Point mutations in a minibinder against RusA

The target is the crossover junction endodeoxyribonuclease RusA.

Target sequence: MQIKFFMPMIPPTVTHQEHKVMVRKGKPYFYEPAELKAARSKLLTSVGKHNPEVPLKGPIRLVTKWIWEKDGQGFEYKTTKPDTDNLIKLLKDCMTKVGFWEDDAQVASEITEKFYGDIPGIFVQVETL

Starting binder sequence: QTAEEAVKLLVKAFGNPAFIKDFLFGDRKNTPISFADEDFEPIRLLREARAMTEEEFDEAVRRAQ

In silico complex, binder last:
């Protein structure tokens, strides 16, 4: 089974690596920044429009192409933060939660690319192998 | 609005016809595309362009450039 979709949005600029530490009464407390929480909520809502009726079974290939806005050029690879591994971890968490698969360990093949382009968003292709 | 006009607008909006071609037609035939947010014009244009054959898309891109 395969599905493709495009989610128009400004892709996240912060990821899990941006967790902050607060010290209270001499003890560290970890918390998720509000910007990351908002990015997660936005992704969760958007992927939830495309989830399959039944969670996908077997091995999965996940191909994603992330586009940040930049006028005047066609597609160019983006070579600055956020890192691809952090982006895909966030997206897979959201896709798991809305029921694309039972366990993201099923994703045996993943390709994540970052681009600049004129229309910001995330292209997604999910394929059972 | 014709499918050719949709392709012209998509090339302008996304800036890379090869990227759009890969999304619409890719390596695997008949891969379903899930469309949400169809009131957003680039999404509507993707759906309209999907109705073309790959050969029709290539010709439309050439004519738009």
């Amino acid at each position: 089974m395969q599905i493709k979709f495009f989610m128009p949005m400004i892709p996240p600029t912060v990821t899990h690596q941006e967790h902050k530490v607060m010290v209270r009464k001499g003890k560290p407390y970890f918390y998720e920044p509000a910007e990351l929480k908002a990015a997660r909520s936005k992704l969760l809502t958007s992927v939830g429009k495309h989830n399959p009726e039944v969670p996908l079974k077997g091995p999965i290939r996940l191909v994603t192409k992330w586009i940040w806005e930049k006028d005047g050029q066609g597609f160019e690879y983006k070579t600055t933060k956020p890192d691809t591994d952090n982006l895909i971890k966030l997206l897979k968490d959201c896709m798991t939660k809305v029921g694309f698969w039972e366990d993201d360990a099923q994703v045996a093949s993943e390709i994540t690319e970052k681009f600049y382009g004129d229309i910001p968003g995330i292209f997604v292709q999910v394929e059972t192998l | 609005q014709t499918a050719e006009e949709a392709v012209k607008l998509l090339v302008k909006a996304f800036g890379n016809p090869a990227f759009i071609k890969d999304f619409l037609f890719g390596d695997r035939k008949n891969t379903p595309i899930s469309f949400a947010d169809e009131d957003f014009e680039p999404i509507r244009l993707l759906r309209e362009a999907r109705a073309m054959t790959e050969e029709e898309f290539d010709e439309a891109v050439r004519r738009a450039q």

All structures and effects on binding described here are computational predictions, not measurements.

Trial 1 puts isoleucine in place of Phe25, a residue of binder helix 2 that grazes target Lys4. According to the model, the mutation likely diminishes binding greatly, and the starting design remains the incumbent. The variant cannot be placed reliably on the target, perhaps because the ring supports the binder's fold.

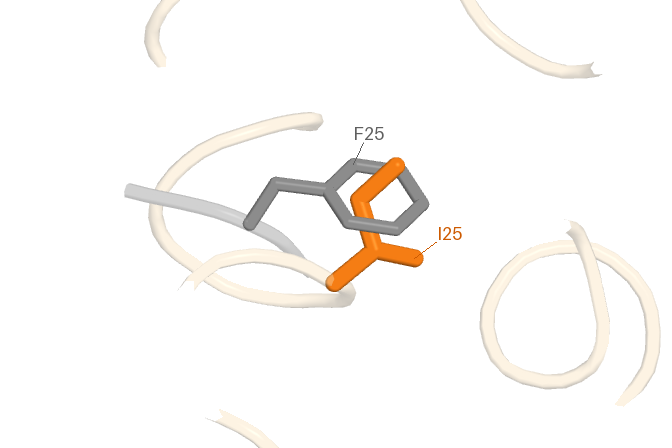
Isoleucine (orange) in place of Phe25 (gray), with no target residue (blue in close-ups) near enough to draw. Throughout, dashed lines are the polar contacts of just the one model drawn; the text counts only contacts that most of the models share.

Trial 2 tests glutamate in place of Ser34, a binder strand residue that packs against target Ile3 and His50, hydrogen-bonds to His50 and pairs backbones with Lys4. The complex is predicted to form less readily. No dependable binding geometry emerges; a long, charged side chain probably fits this site poorly.

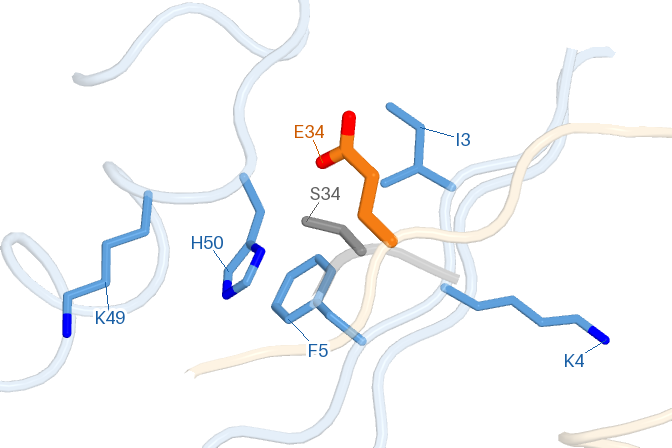
Glutamate in place of Ser34, with target Ile3, Lys4 and His50.

Trial 3 places valine at binder loop position 40, where phenylalanine rests against target Pro8 and Ile119. The mutation is expected to strengthen the complex, and this variant becomes the incumbent. Valine only brushes Pro8, binder Phe19 reaches target Ile67, and the salt bridge to target Lys49 passes from binder Asp37 to Glu38. The smaller residue may let the loop settle more favorably.

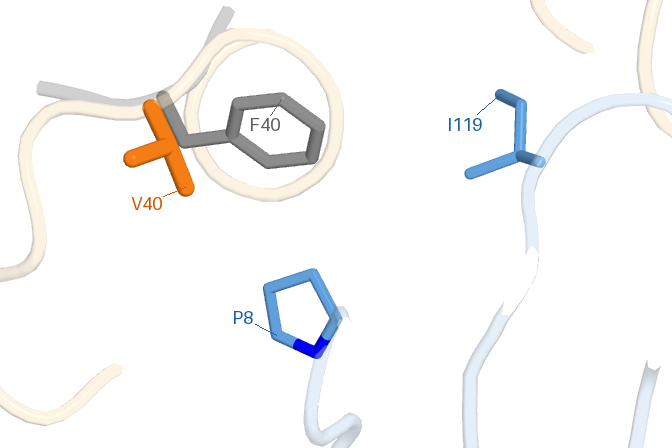
Valine in place of Phe40, with target Pro8 and Ile119.

Trial 4 introduces phenylalanine in place of Leu24, which lightly contacts target Lys4 from binder helix 2. In a word, the prediction is worse. That contact stays marginal, although binder Thr31 regains target Ile3. The contacts do not explain the decline.

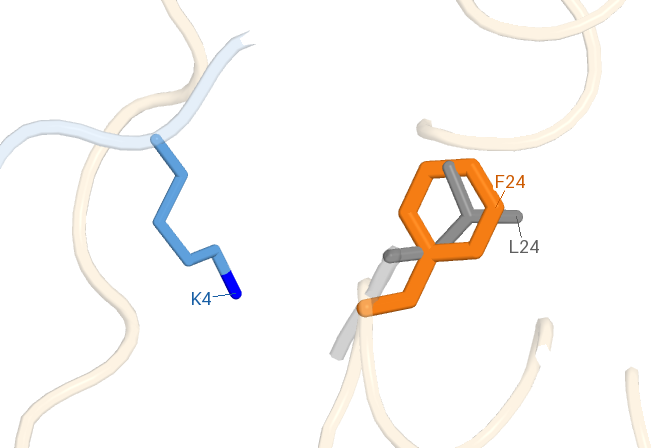
Phenylalanine in place of Leu24, with target Lys4.

Trial 5 puts threonine in place of Phe35, a binder loop residue that skims target His50. Introducing it sharply lowers the predicted affinity. The model finds no convincing arrangement for the complex, suggesting that the ring helps organize the loop following the strand.

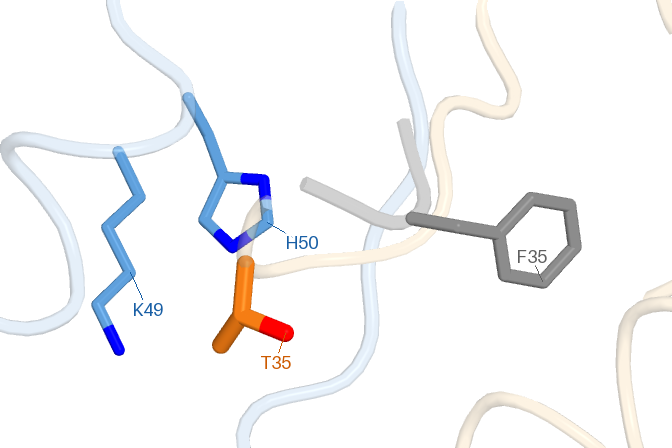
Threonine in place of Phe35, overlaid on the earlier design's pose, with target Lys49 and His50.

Trial 6 tests arginine in place of Lys12, which just reaches target Asp118 from binder helix 1. Next to the incumbent, the variant is predicted to bind about equally well, and it is not kept. Arginine preserves both the charge and the faint contact, which probably accounts for the tie.

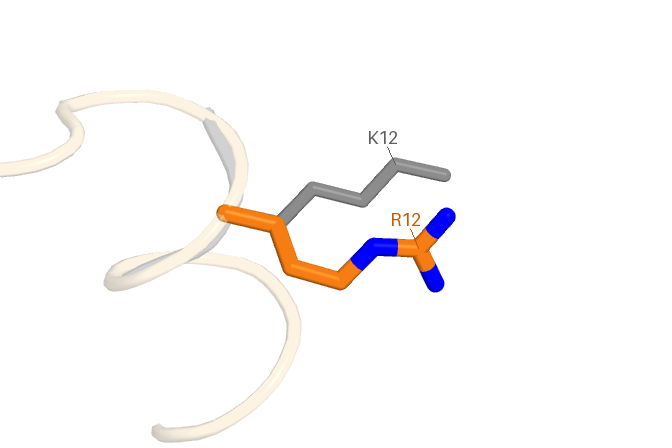
Arginine in place of Lys12.

Trial 7 introduces isoleucine in place of Pro32, whose backbone in the binder strand hydrogen-bonds to that of target Lys4. The model indicates that this likely enhances binding greatly, and the variant becomes the incumbent. Ile32 keeps that bond, and both it and binder Asn30 now pair with the backbone of target Gln2 and pack against Met1. Unlike proline, isoleucine has an amide hydrogen to donate, which probably extends the strand pairing. This appears to outweigh the loss of binder Phe19's contacts with target Ile67 and Phe75, and of binder Asp22's salt bridge to target Lys65.

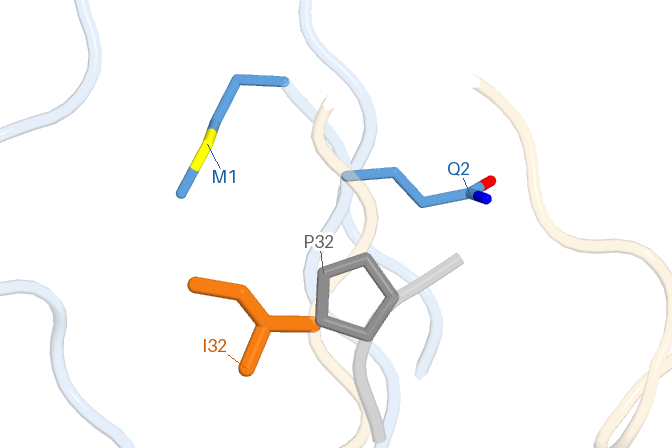
Isoleucine in place of Pro32, with target Met1 and Gln2.

Trial 8 puts tryptophan in place of Ile20, which grazes target Phe123 from binder helix 2. The complex is predicted to form far less readily. Tryptophan finds no lasting partner on the target, and the lost contacts include backbone hydrogen bonds from binder Ala13 to target Asp118 and from binder Phe23 to target Lys4. Its bulk may displace the helices.

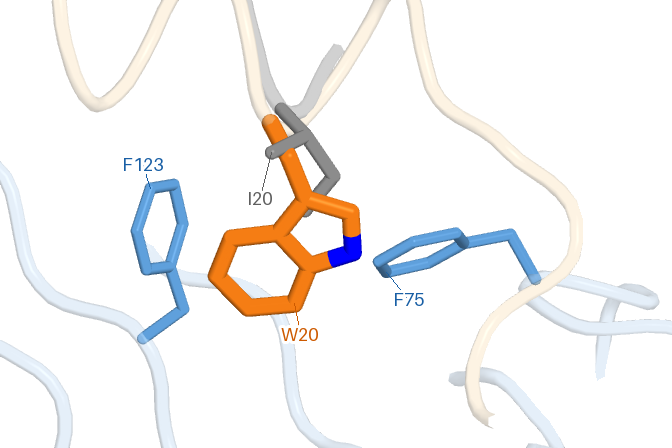
Tryptophan in place of Ile20, with target Phe75 and Phe123.

Trial 9 tests tyrosine in place of Pro42, which sits in binder helix 3 against target Phe6, Pro8 and Ile119. The mutation is expected to weaken the complex substantially. Of those partners tyrosine keeps only Ile119, suggesting that this hydrophobic patch suits a compact residue.

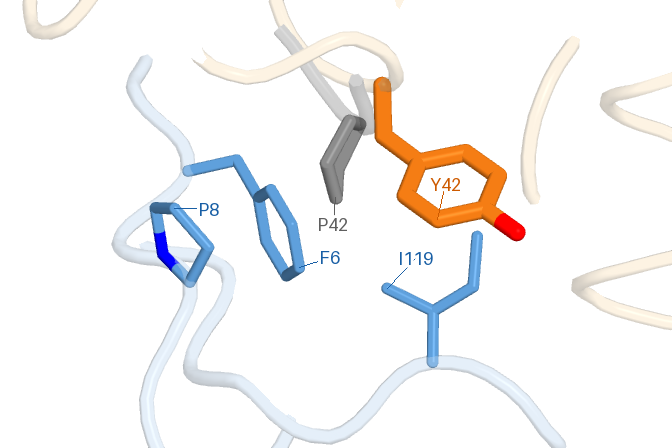
Tyrosine in place of Pro42, with target Phe6, Pro8 and Ile119.

Trial 10 introduces leucine in place of Phe14, which extends from binder helix 1 to target Phe6, Ile67, Phe75, Ile119 and Phe123. The computed result is, in short, worse. Leucine retains only Phe123, probably because it cannot span this hydrophobic surface as an aromatic ring does.

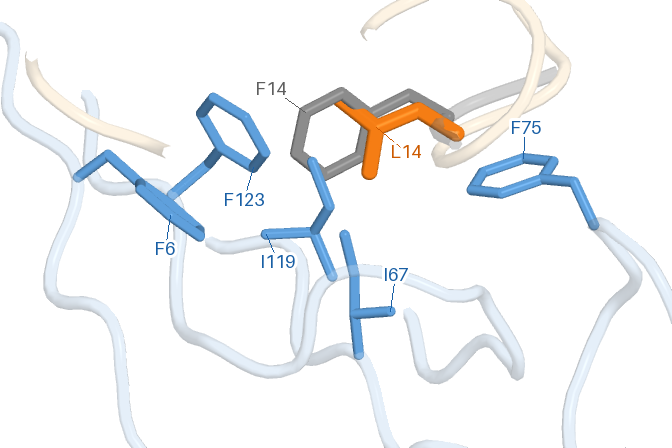
Leucine in place of Phe14, with target Phe6, Ile67, Phe75, Ile119 and Phe123.

Trial 11 puts asparagine in place of Asp27, a binder loop residue salt-bridged to target Lys4. Introducing it leaves the predicted affinity about the same, and the incumbent stands. Asparagine loses the bridge and merely brushes target Gln2, so this ion pair seems to contribute little.

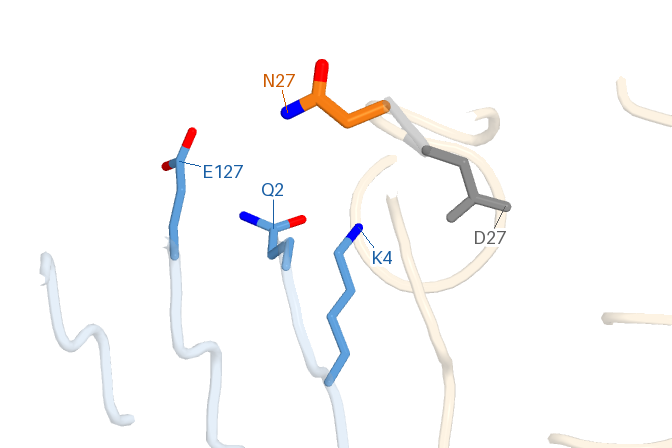
Asparagine in place of Asp27, with target Gln2, Lys4 and Glu127.

Trial 12 tests glutamate in place of Lys29, a binder loop residue with no persistent target contact. Compared with the incumbent, the variant is predicted to bind better, and it is carried forward. Glutamate also stays clear of the target, while binder Asn30 and Ile32 lose target Met1, and binder Thr31 loses its hydrogen bond to target Gln2. The contacts do not explain the gain, though longer-range electrostatics might.

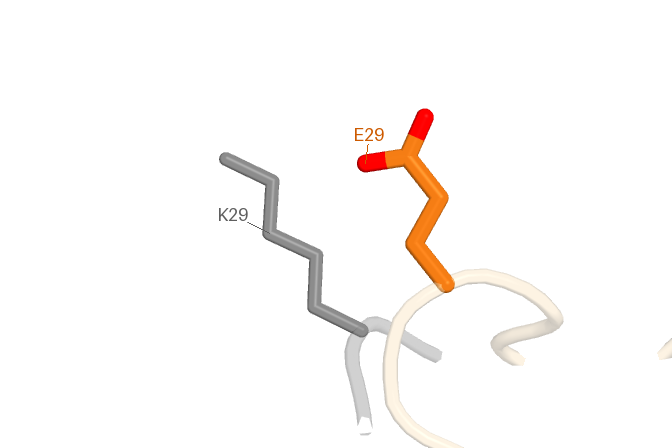
Glutamate in place of Lys29.

Trial 13 introduces tryptophan in place of Asp22, whose backbone in binder helix 2 hydrogen-bonds to target Lys4. By the model's account, this likely diminishes binding. Tryptophan keeps that bond, packs against target Lys65 and Gln125, and hydrogen-bonds to Gln125. However, target Lys49 and Pro8 change binder partners, so accommodating the ring may shift the interface unfavorably.

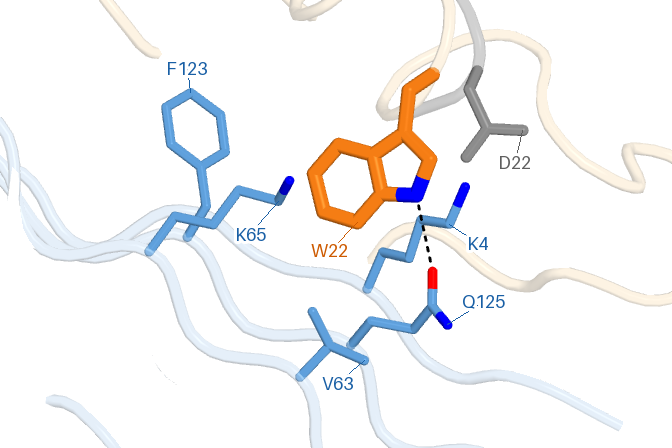
Tryptophan in place of Asp22, with target Lys4, Lys65 and Gln125.

Trial 14 restores proline in place of Ile32, the binder strand residue paired with the backbones of target Gln2 and Lys4. With this mutation, the complex is expected to form much less readily. Binder residues 30 and 32 both lose their backbone bonds to Gln2, supporting the inference that the pairing needs an amide hydrogen here.

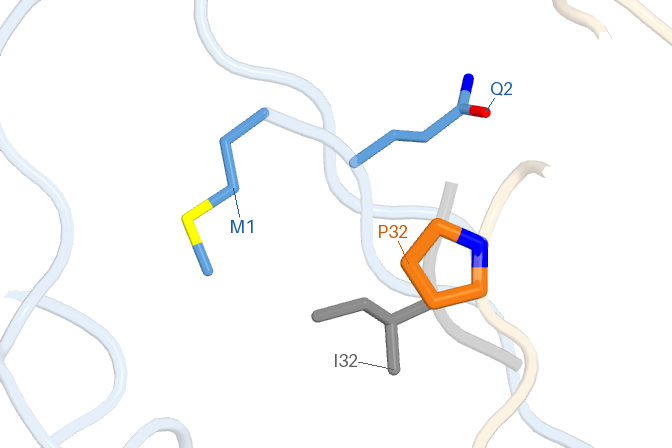
Proline in place of Ile32, with target Met1 and Gln2.

Trial 15 puts leucine in place of Glu38, a binder loop residue salt-bridged to target Lys49. This is expected to leave the strength of the complex essentially unchanged, and it is not adopted. Leucine makes no stable target contact, but binder Asp37 takes over the bridge, which probably compensates.

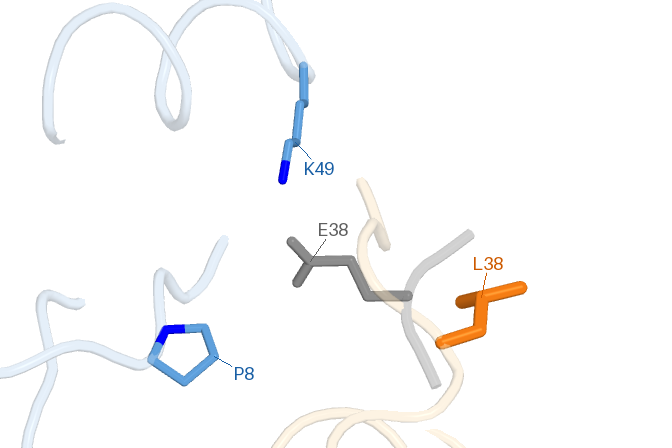
Leucine in place of Glu38, with target Pro8 and Lys49.

Trial 16 tests glutamate in place of Ile33, which lightly contacts target Lys4 from the binder strand. Put briefly, the prediction is far worse. Glutamate makes the same slight contact, with no salt bridge. The interface offers no explanation, but isoleucine may stabilize the strand against the binder's own core.

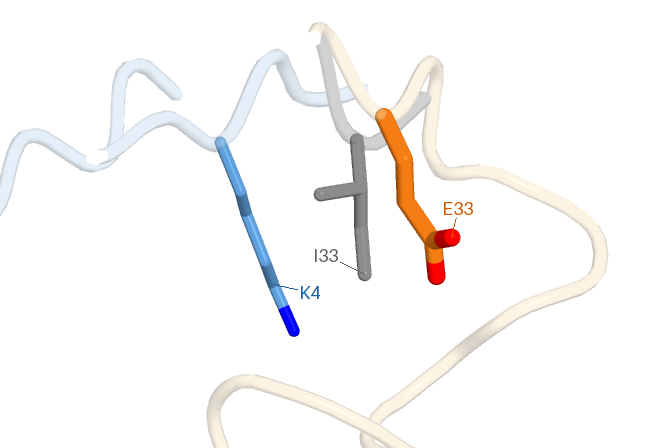
Glutamate in place of Ile33, with target Lys4.

Trial 17 introduces tyrosine in place of Leu46, which meets target Phe6 from binder helix 3. The mutation lowers the modelled affinity. Tyrosine keeps Phe6, and both it and binder Ile20 now pack against target Phe123, but binder Pro42 loses target Pro8. The larger ring may lift the helix from its seat.

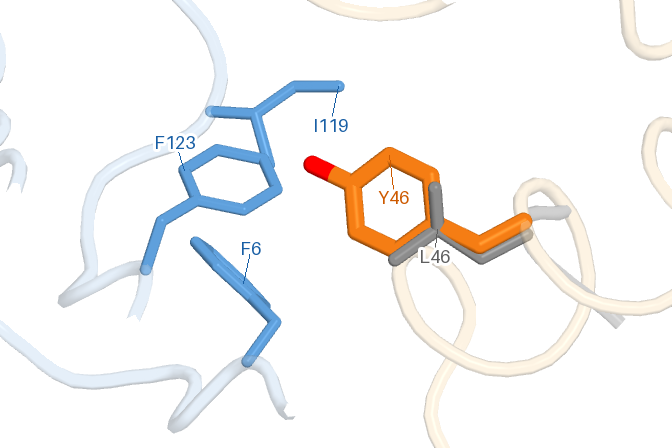
Tyrosine in place of Leu46, with target Phe6, Ile119 and Phe123.

Trial 18 puts aspartate in place of Phe35, the binder loop residue at the edge of target His50. The model suggests that this likely diminishes binding severely. Aspartate touches His50 just as faintly. As with threonine, the cost may lie in removing a large hydrophobic group that supports the binder itself.

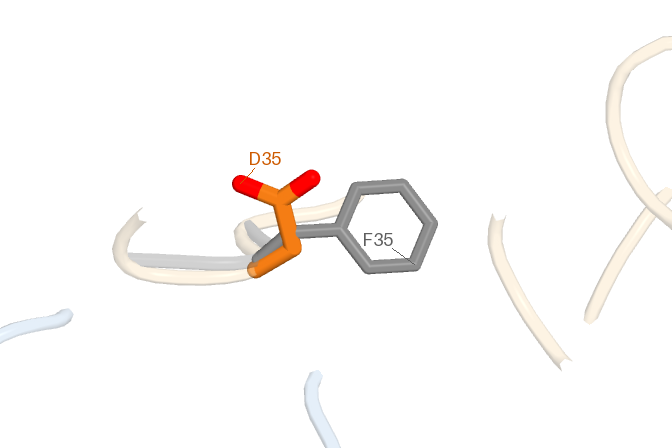
Aspartate in place of Phe35.

Trial 19 tests tyrosine in place of Asn30, a binder loop residue paired with the backbone of target Gln2. Relative to the incumbent, the variant is predicted to bind worse. The backbone bond survives, so the contacts leave this unexplained; asparagine may better suit the loop's shape.

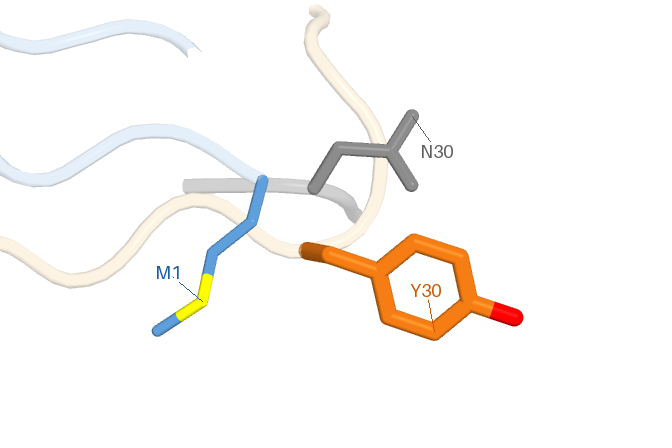
Tyrosine in place of Asn30, with target Met1.

The best design is the trial 12 variant, which carries Glu29, Ile32 and Val40. Its interface is modelled with confidence, and it is predicted to bind far better than the starting design.

Final binder sequence: QTAEEAVKLLVKAFGNPAFIKDFLFGDRENTIISFADEDVEPIRLLREARAMTEEEFDEAVRRAQ

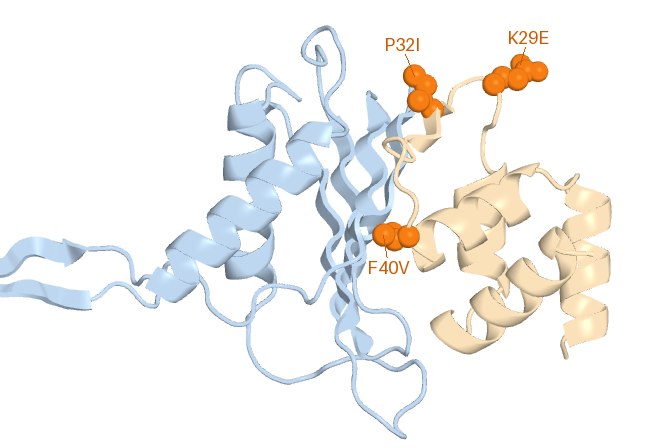
The final complex, with the target pale blue, the binder pale orange and the mutated side chains as orange spheres.

The predictions favor a binder whose residues 30 to 34 pair with the backbone of target Gln2 and Lys4. Position 32 does best with a strand-forming hydrogen-bond donor such as isoleucine rather than proline, and position 34 with a small polar serine beside target His50. They also favor closely fitted hydrophobic cover for target Phe6, Pro8, Ile67, Phe75, Ile119 and Phe123. The binder supplies this through the aromatic rings of Phe14, Phe19 and Phe23 and the more compact Pro42, Ile43 and Leu46.

Elsewhere in the binder, valine is preferred to phenylalanine at position 40 and glutamate to lysine at 29, while the salt bridges from 27 and 38 appear individually dispensable. The predictions disfavor introducing large aromatics at binder positions 20, 22, 24, 30, 42 and 46, even where they add contacts. They favor keeping binder Phe25, Ile33 and Phe35, which scarcely meet the target but may hold the binding surface in shape.